A proline, tucked beside a phenylalanine in a loop between two cysteines, marks this site on transcription elongation factor 1 homolog from Ecdysozoa. An acidic helix runs alongside it. The binder is an 88-residue minibinder with a leading loop and two helices.

Target sequence: MGRRKSKRKGAPRKKNIQPLPILFDCPFCNHKQSCEAKLDKAKKIGRITCTVCQEFFQTHINYLTEAIDVFNDWIDACEEEN

Starting binder: PPPPRRRISRGQLIRLRMQTLKYLRQRIHQDEEELRHLLRELRRGRLSPEAREQLFEQIERLIEQIRLTEARVEIIERILERLLRQLA

Folding the sequences together gives this model.
């Protein structure tokens, strides 16, 4: 009985840091929050696509990569082509 | 034929980088508030040994997450400094 009561934190209040899907403004069509990154950490591939104009970018990722890193890599690539 | 990639103006680049920076700074602030909360819970000492162990692991992961986000902020700040200097 007593040891089972020590599990009463059974609904951890994962708080405000639970990540929401991060949406990004499209660098080409300028629609706000139209781009979503999908991270496949098993295959080490990150892909970001604009749901409005269908422009996309794909890059290699690692276990530390987050959606915002894929977006920043996209913007870096766009800047380098300038 | 694919559209040219050179449609991103410097003003647009600056706006996008500043938006990223704002998000990262907000996340650091929120994570630091959560860290303070978790440290208070650990200090209270009313947890089972298993719950205390899980809390400690959560704290370590949060610290590492903050470090990684701070590194991202530094990278974006450097990029913005470069872009802003080019406006002179």
């Amino acid at each position: 009985m007593g040891r089972r009561k020590s599990k009463r934190k059974g609904a951890p209040r994962k708080k405000n840091i639970q990540p929401l899907p991060i949406l990004f403004d499209c660098p080409f069509c300028n629609h706000k929050q139209s781009c979503e990154a999908k991270l496949d950490k098993a295959k080490k591939i990150g892909r970001i696509t604009c749901t409005v104009c269908q422009e996309f970018f794909q890059t290699h990722i690692n276990y530390l990569t987050e959606a915002i890193d894929v977006f920043n890599d996209w913007i870096d690539a766009c800047e380098e082509e300038n | 034929p694919p559209p040219p990639r050179r449609r991103i103006s410097r003003g647009q680049l600056i706006r996008l980088r500043m938006q990223t920076l704002k998000y990262l700074r907000q996340r650091i602030h929120q994570d630091e508030e959560e860290l303070r909360h978790l440290l208070r819970e650990l200090r209270r000492g009313r947890l089972s040994p298993e719950a205390r162990e899980q809390l400690f692991e959560q704290i370590e992961r949060l610290i590492e997450q903050i470090r990684l986000t701070e590194a991202r902020v530094e990278i974006i700040e450097r990029i913005l400094e470069r872009l802003l200097r080019q406006l002179a």

All structures and outcomes here are a structural model's predictions, plausible but untested by experiment. Each variant changes binder residues and is compared with the template, the best design so far.

## Positions 8, 13 and 27

What comes of changing Ile8 to Ala, Leu13 to Gly and Arg27 to Glu? Ile8 rests on target Pro27 and Cys78, Leu13 lies against Glu79, and Arg27 pairs with Glu66.

The variant ranks far worse and cannot be placed reliably. Lost packing and a new acid facing target Glu66 could both contribute.

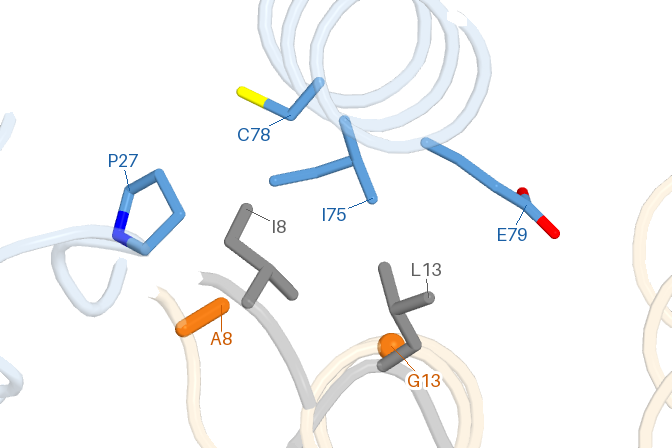
Ile8 to Ala and Leu13 to Gly, overlaid on the template's pose near target Pro27, Cys78 and Glu79, with old side chains gray, new ones orange and target residues blue. These views use one predicted model apiece and draw its polar contacts as dashes; the text follows the consensus of the predictions, so the two can differ.

## Positions 6 and 7

How do Arg6 to His and Arg7 to Gln fare? These loop arginines only graze the target, at Glu81 and at Phe28 and Asn82 respectively.

The calculation disfavors the pair. His6 finds no lasting partner, and Gln7 just brushes Asn82. Losing positive charge near an acidic surface may be the cost.

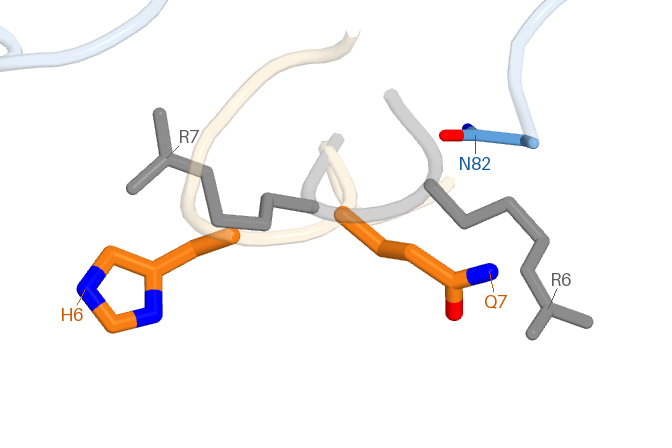
Arg6 to His and Arg7 to Gln near target Asn82, with the old binder overlaid on the new pose.

## Positions 7, 68 and 79

What about Arg7 to Trp, Leu68 to Phe and Ile79 to Glu? The originals skim target Phe28 and Asn82, Leu64, and Asp76, respectively.

This combination ranks worse. The binder shifts, with Trp7 against Asn82 and Phe68 against Leu64. Its new Glu79 has no stable contact and may be unwelcome near the acidic helix.

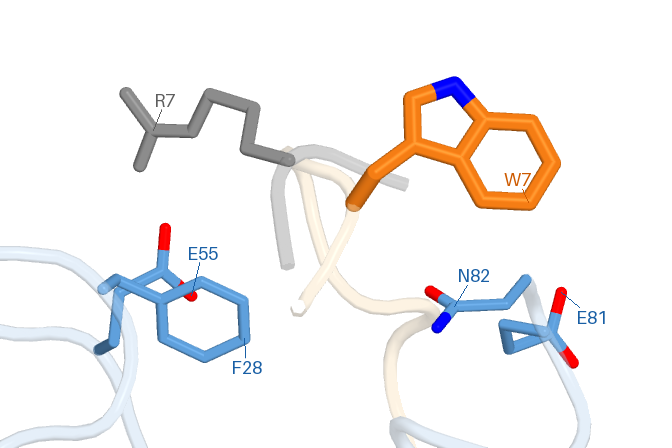
Arg7 to Trp among target Phe28, Glu55, Glu81 and Asn82.

## Positions 6 and 17

What follows from Arg6 to Gly and Arg17 to Tyr? Arg6 grazes target Glu81, while Arg17, on the first helix, lies over Ile75 and forms salt bridges with Asp76 and Glu79.

The result ranks worse. With no dependable pose, the contacts cannot show which change is responsible.

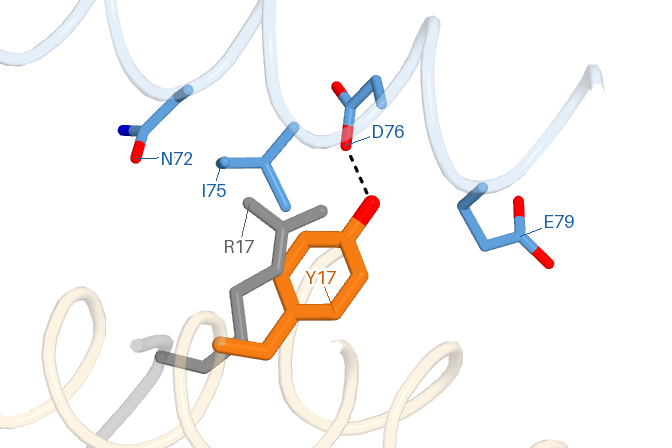
Arg17 to Tyr beside target Ile75, Asp76 and Glu79.

## Positions 20, 31 and 38

How does the first helix respond to Thr20 to Ile, Asp31 to Tyr and Leu38 to Asp? Thr20 sits on target Ile68, Asp31 brushes Ile17, and Leu38 has no regular partner.

The calculation favors this variant, which becomes the template. In a shifted pose, Ile20 reaches target Ile68, Phe71, Asn72 and Ile75, a largely nonpolar patch. Tyr31 hydrogen-bonds to Glu66, and Asp38 pairs with Arg13. Any of the three could contribute.

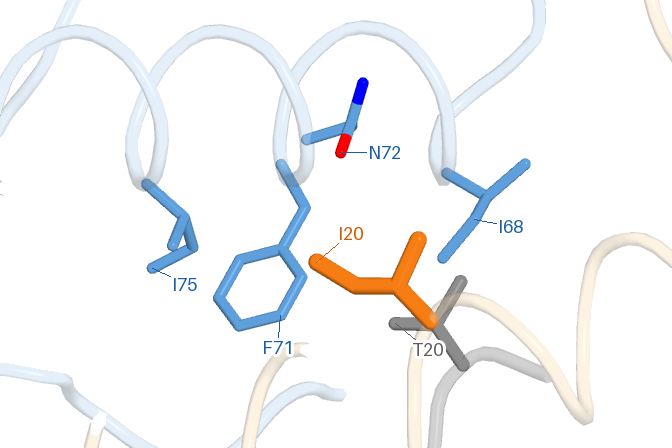
Thr20 to Ile beside target Ile68, Phe71, Asn72 and Ile75.

## Positions 15 and 16

What happens with Arg15 to His and Leu16 to Arg? Arg15 forms a salt bridge with target Asp25, and Leu16 leans on Pro27.

The variant is strongly disfavored and has no reliable placement. It probably sacrifices the salt bridge while pushing charge against the nonpolar proline.

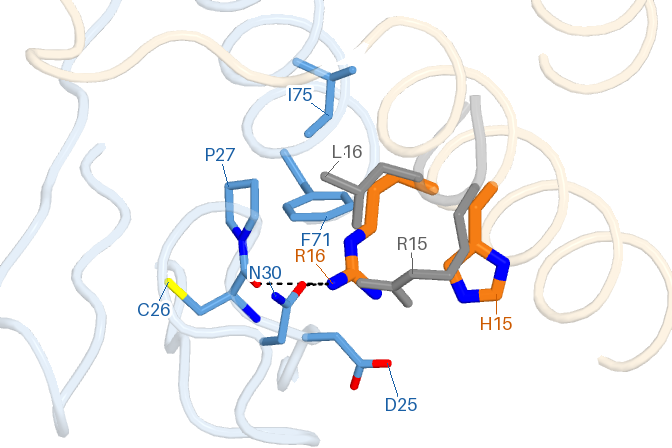
Arg15 to His and Leu16 to Arg near target Asp25, Pro27, Phe71 and Ile75.

## Positions 7, 27 and 34

Where do Arg7 to Ser, Arg27 to Tyr and Glu34 to Gln lead? Arg27 lies against target Glu66, while Arg7 grazes Asn82 and Glu34 grazes Arg13.

They rank worse. The pose moves, Tyr27 settles on target Leu20, and Tyr31 loses its bond to Glu66. Loosening the hold on that glutamate may explain the drop.

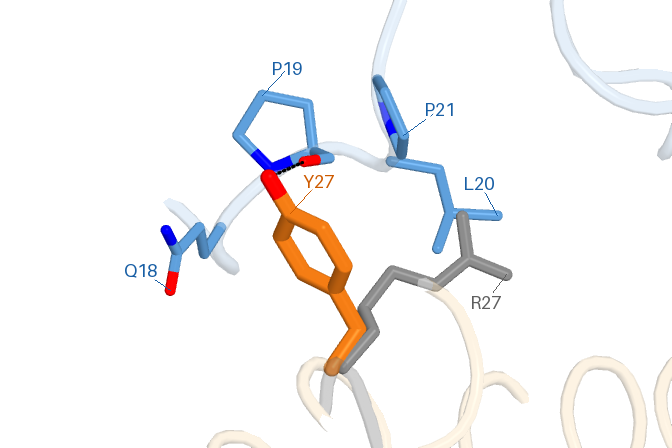
Arg27 to Tyr near target Gln18, Leu20 and Pro21, with the old binder overlaid on the new pose.

## Positions 5, 8 and 58

What is the effect of Arg5 to Val, Ile8 to Leu and Gln58 to Tyr? Ile8 nestles among target Pro27, Phe28 and Cys78. Arg5 just reaches Glu81, and Gln58 just reaches Arg13.

The ranking is far worse. The binder shifts, Val5 meets Cys78, Leu8 misses Phe28, and Tyr58 finds no partner. Isoleucine's shape may suit this niche better, though that change is not tested alone.

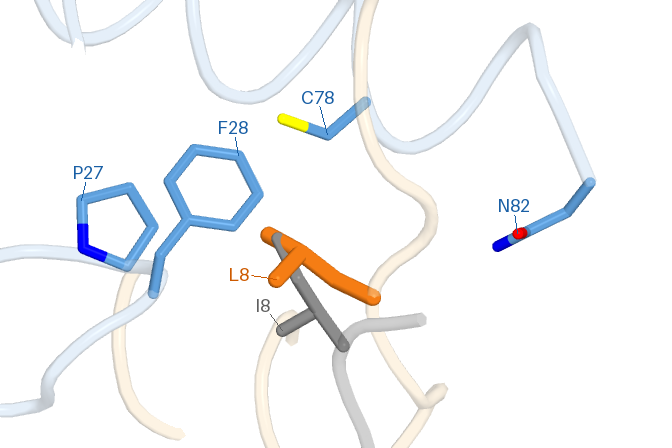
Ile8 to Leu among target Pro27, Phe28, Cys78 and Asn82.

## Positions 72 and 83

How does the second helix take Arg72 to His and Leu83 to Pro? Arg72 pairs with target Asp69, and Leu83 skims Glu79.

The calculation disfavors the variant. Neither replacement keeps a lasting contact. Histidine is likely too short and too weakly charged for the salt bridge, and proline may disturb the helix.

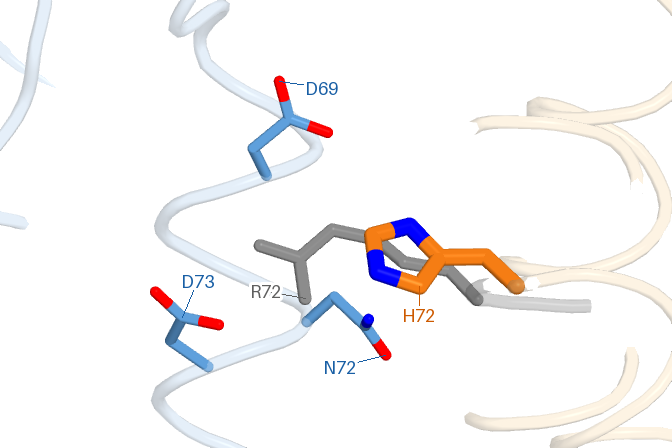
Arg72 to His near target Asp69, Asn72 and Asp73.

## Positions 8, 24 and 31

What do Ile8 to Tyr, Leu24 to Trp and Tyr31 to Arg bring? Ile8 occupies its niche by target Pro27, Leu24 covers Ile68, and Tyr31 bonds to Glu66.

Together they rank worse. Arg31 pairs with Glu66 and Trp24 bonds to Asp69, but Tyr8 leaves Pro27 and Trp24 leaves Ile68. The polar gains apparently do not repay the lost packing.

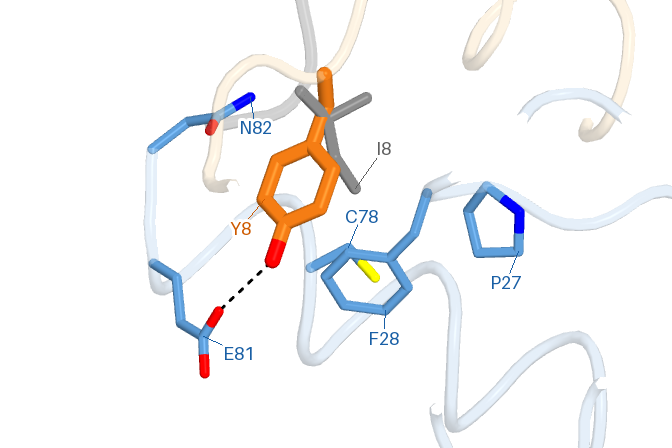
Ile8 to Tyr among target Pro27, Phe28, Cys78 and Asn82.

## Positions 6 and 23

What about Arg6 to Tyr and Tyr23 to Phe? Arg6 now lies on target Phe28 and hydrogen-bonds to its backbone, while Tyr23 rests on Ile68.

This pair is disfavored. Both rings keep the packing, but Tyr6 lacks the backbone bond and the positive charge, a plausible source of the loss.

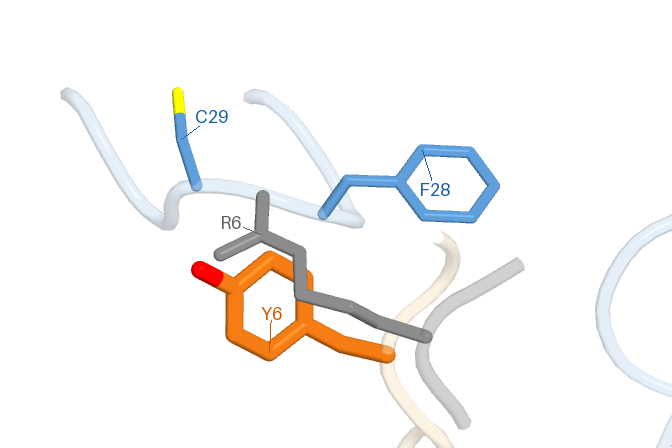
Arg6 to Tyr beside target Phe28 and Cys29.

## Positions 17 and 67

How does Arg17 to Tyr fare alongside Arg67 to Val? Arg17 touches target Asn72 and Ile75 and pairs with Asp76 and Glu79. Arg67 has no regular partner.

The variant ranks far better and becomes the template. Tyr17 lies across Ile75, Asp76 and Glu79, hydrogen-bonding to Asp76 and the Ile75 backbone, and Leu16 also reaches Ile75. Val67 makes no steady contact, so the tyrosine seems the likelier cause. Its earlier, poorer showing came with Gly6 and a different template.

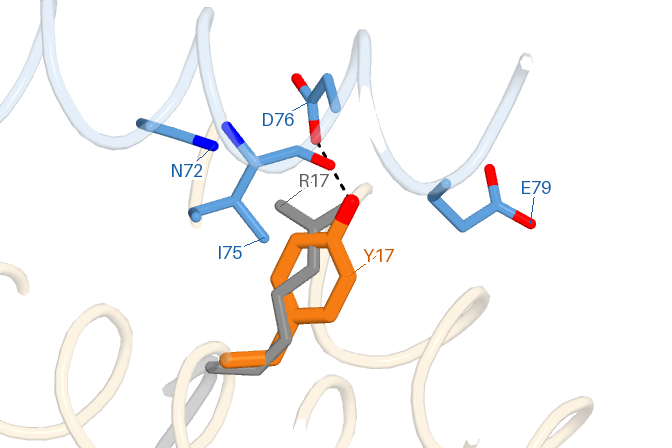
Arg17 to Tyr beside target Asn72, Ile75, Asp76 and Glu79.

## Positions 6 and 16

What results from Arg6 to Ile and Leu16 to Lys? Arg6 lies against target Phe28, and Leu16 spans Pro27 and Ile75.

The calculation strongly disfavors them and finds no trustworthy pose. As with Arg16, charge probably suits this nonpolar spot poorly, though losing Arg6 may also count.

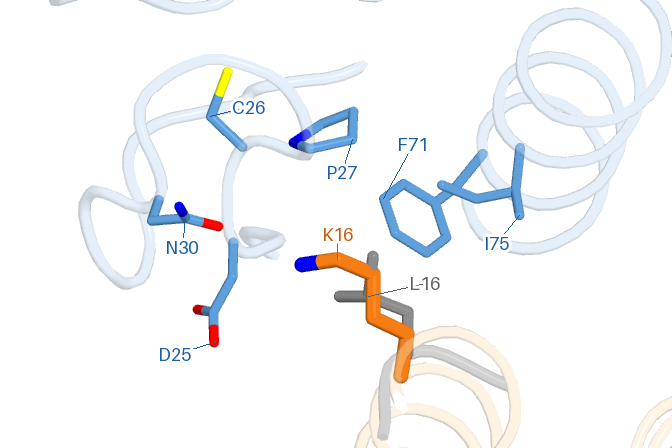
Leu16 to Lys near target Pro27, Phe71 and Ile75.

## Positions 30, 33 and 75

What of Gln30 to Asn, Glu33 to Ile and Ile75 to Arg? None of these three binder residues touches the target consistently.

This variant ranks better and is carried forward. Asn30 meets target Ile17 and bonds to the Gln18 backbone, Ile33 rests on Asn16 and Ile17, and Arg75 bonds to Asn72 and pairs with Asp76. The broader interface probably accounts for the gain.

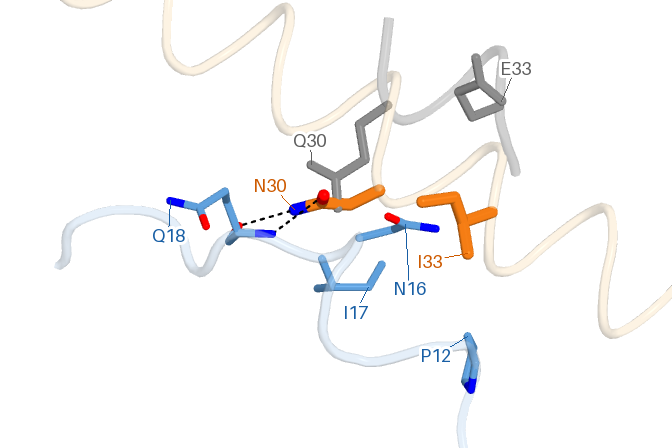
Gln30 to Asn and Glu33 to Ile near target Asn16, Ile17 and Gln18.

## Positions 5 and 20

What happens with Arg5 to Gly and Ile20 back to Thr? Arg5 pairs with target Glu81, and Ile20 covers Ile68, Phe71, Asn72 and Ile75.

The ranking is about level, and the template stays. Gly5 loses contact and Thr20 keeps only Asn72. The contacts do not explain this tolerance, which cautions against crediting Ile20 for the earlier gain.

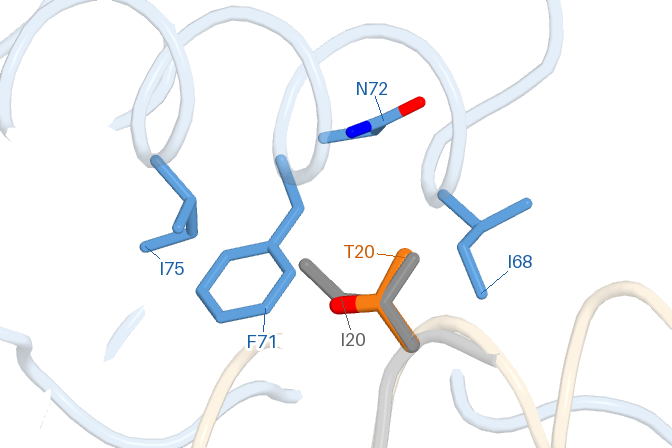
Ile20 to Thr beside target Ile68, Phe71, Asn72 and Ile75.

## Positions 19 and 24

How do Gln19 to Arg and Leu24 to Val compare? Gln19 hydrogen-bonds to target Asp25, and Leu24 sits on Ile68.

They rank worse. Arg19 pairs with Asp25 but approaches the target's positive Lys32, and the shorter Val24 hardly reaches Ile68. The bonds from Arg27 and Tyr31 to Glu66 also vanish. These losses likely outweigh the new salt bridge.

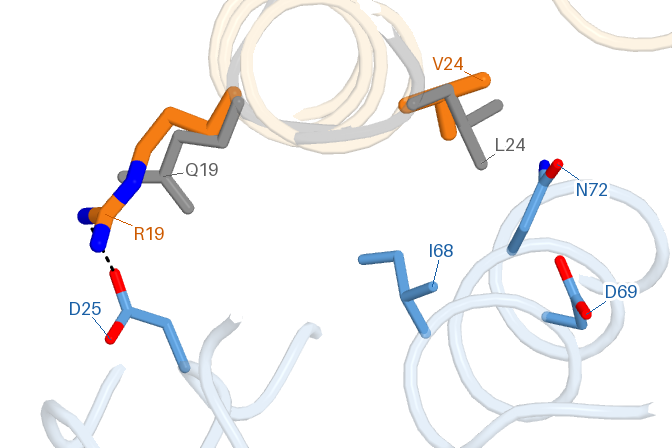
Gln19 to Arg and Leu24 to Val near target Asp25 and Ile68.

## Positions 8, 31 and 79

What follows from Ile8 to Val, Tyr31 to Trp and Ile79 to Glu? Ile8 fills its niche at target Pro27, Phe28 and Cys78, Tyr31 bonds to Glu66, and Ile79 lies against the target's Glu79.

The variant is heavily disfavored. Val8 keeps the same partners, but Trp31 loses contact and the binder's Glu79 faces the target's Glu79. The missing hydrogen bond and charge repulsion are the likelier causes.

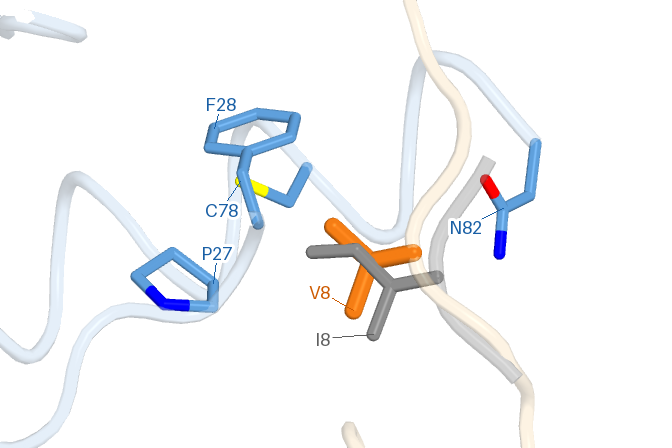
Ile8 to Val among target Pro27, Phe28, Cys78 and Asn82.

## What the predictions favor

The best design ranks far better than the start, with a confidently predicted interface. It carries Tyr17, Ile20, Asn30, Tyr31, Ile33, Asp38, Val67 and Arg75.

Final binder: PPPPRRRISRGQLIRLYMQILKYLRQRIHNYEIELRHDLRELRRGRLSPEAREQLFEQIERLIEQIVLTEARVERIERILERLLRQLA

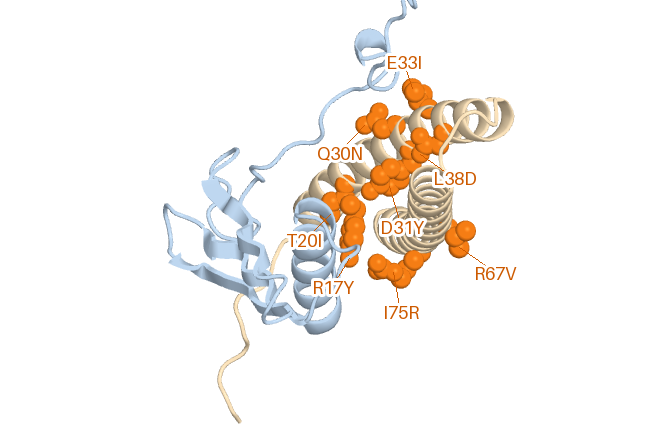
The final complex, with the target pale blue, the binder pale orange and side chains that differ from the start as orange spheres.

Since changes always come in groups, each position's role is inferred. The predictions favor nonpolar side chains on the target's nonpolar patches: Ile8 at Pro27, Phe28 and Cys78, Leu16 between Pro27 and Ile75, Leu24 on Ile68, and Ile33 on Ile17. Position 20 appears more forgiving.

Around these, they favor tyrosines at binder positions 17 and 31, bonding to target Asp76 and Glu66, and backbone hydrogen bonds from Arg6 and Asn30. Arginines at 15, 27, 72 and 75 complement the target's acids.

They argue against charge at binder position 16, acids at 27 or 79, replacing Arg6 or Ile8, and trading established packing for an extra polar bond.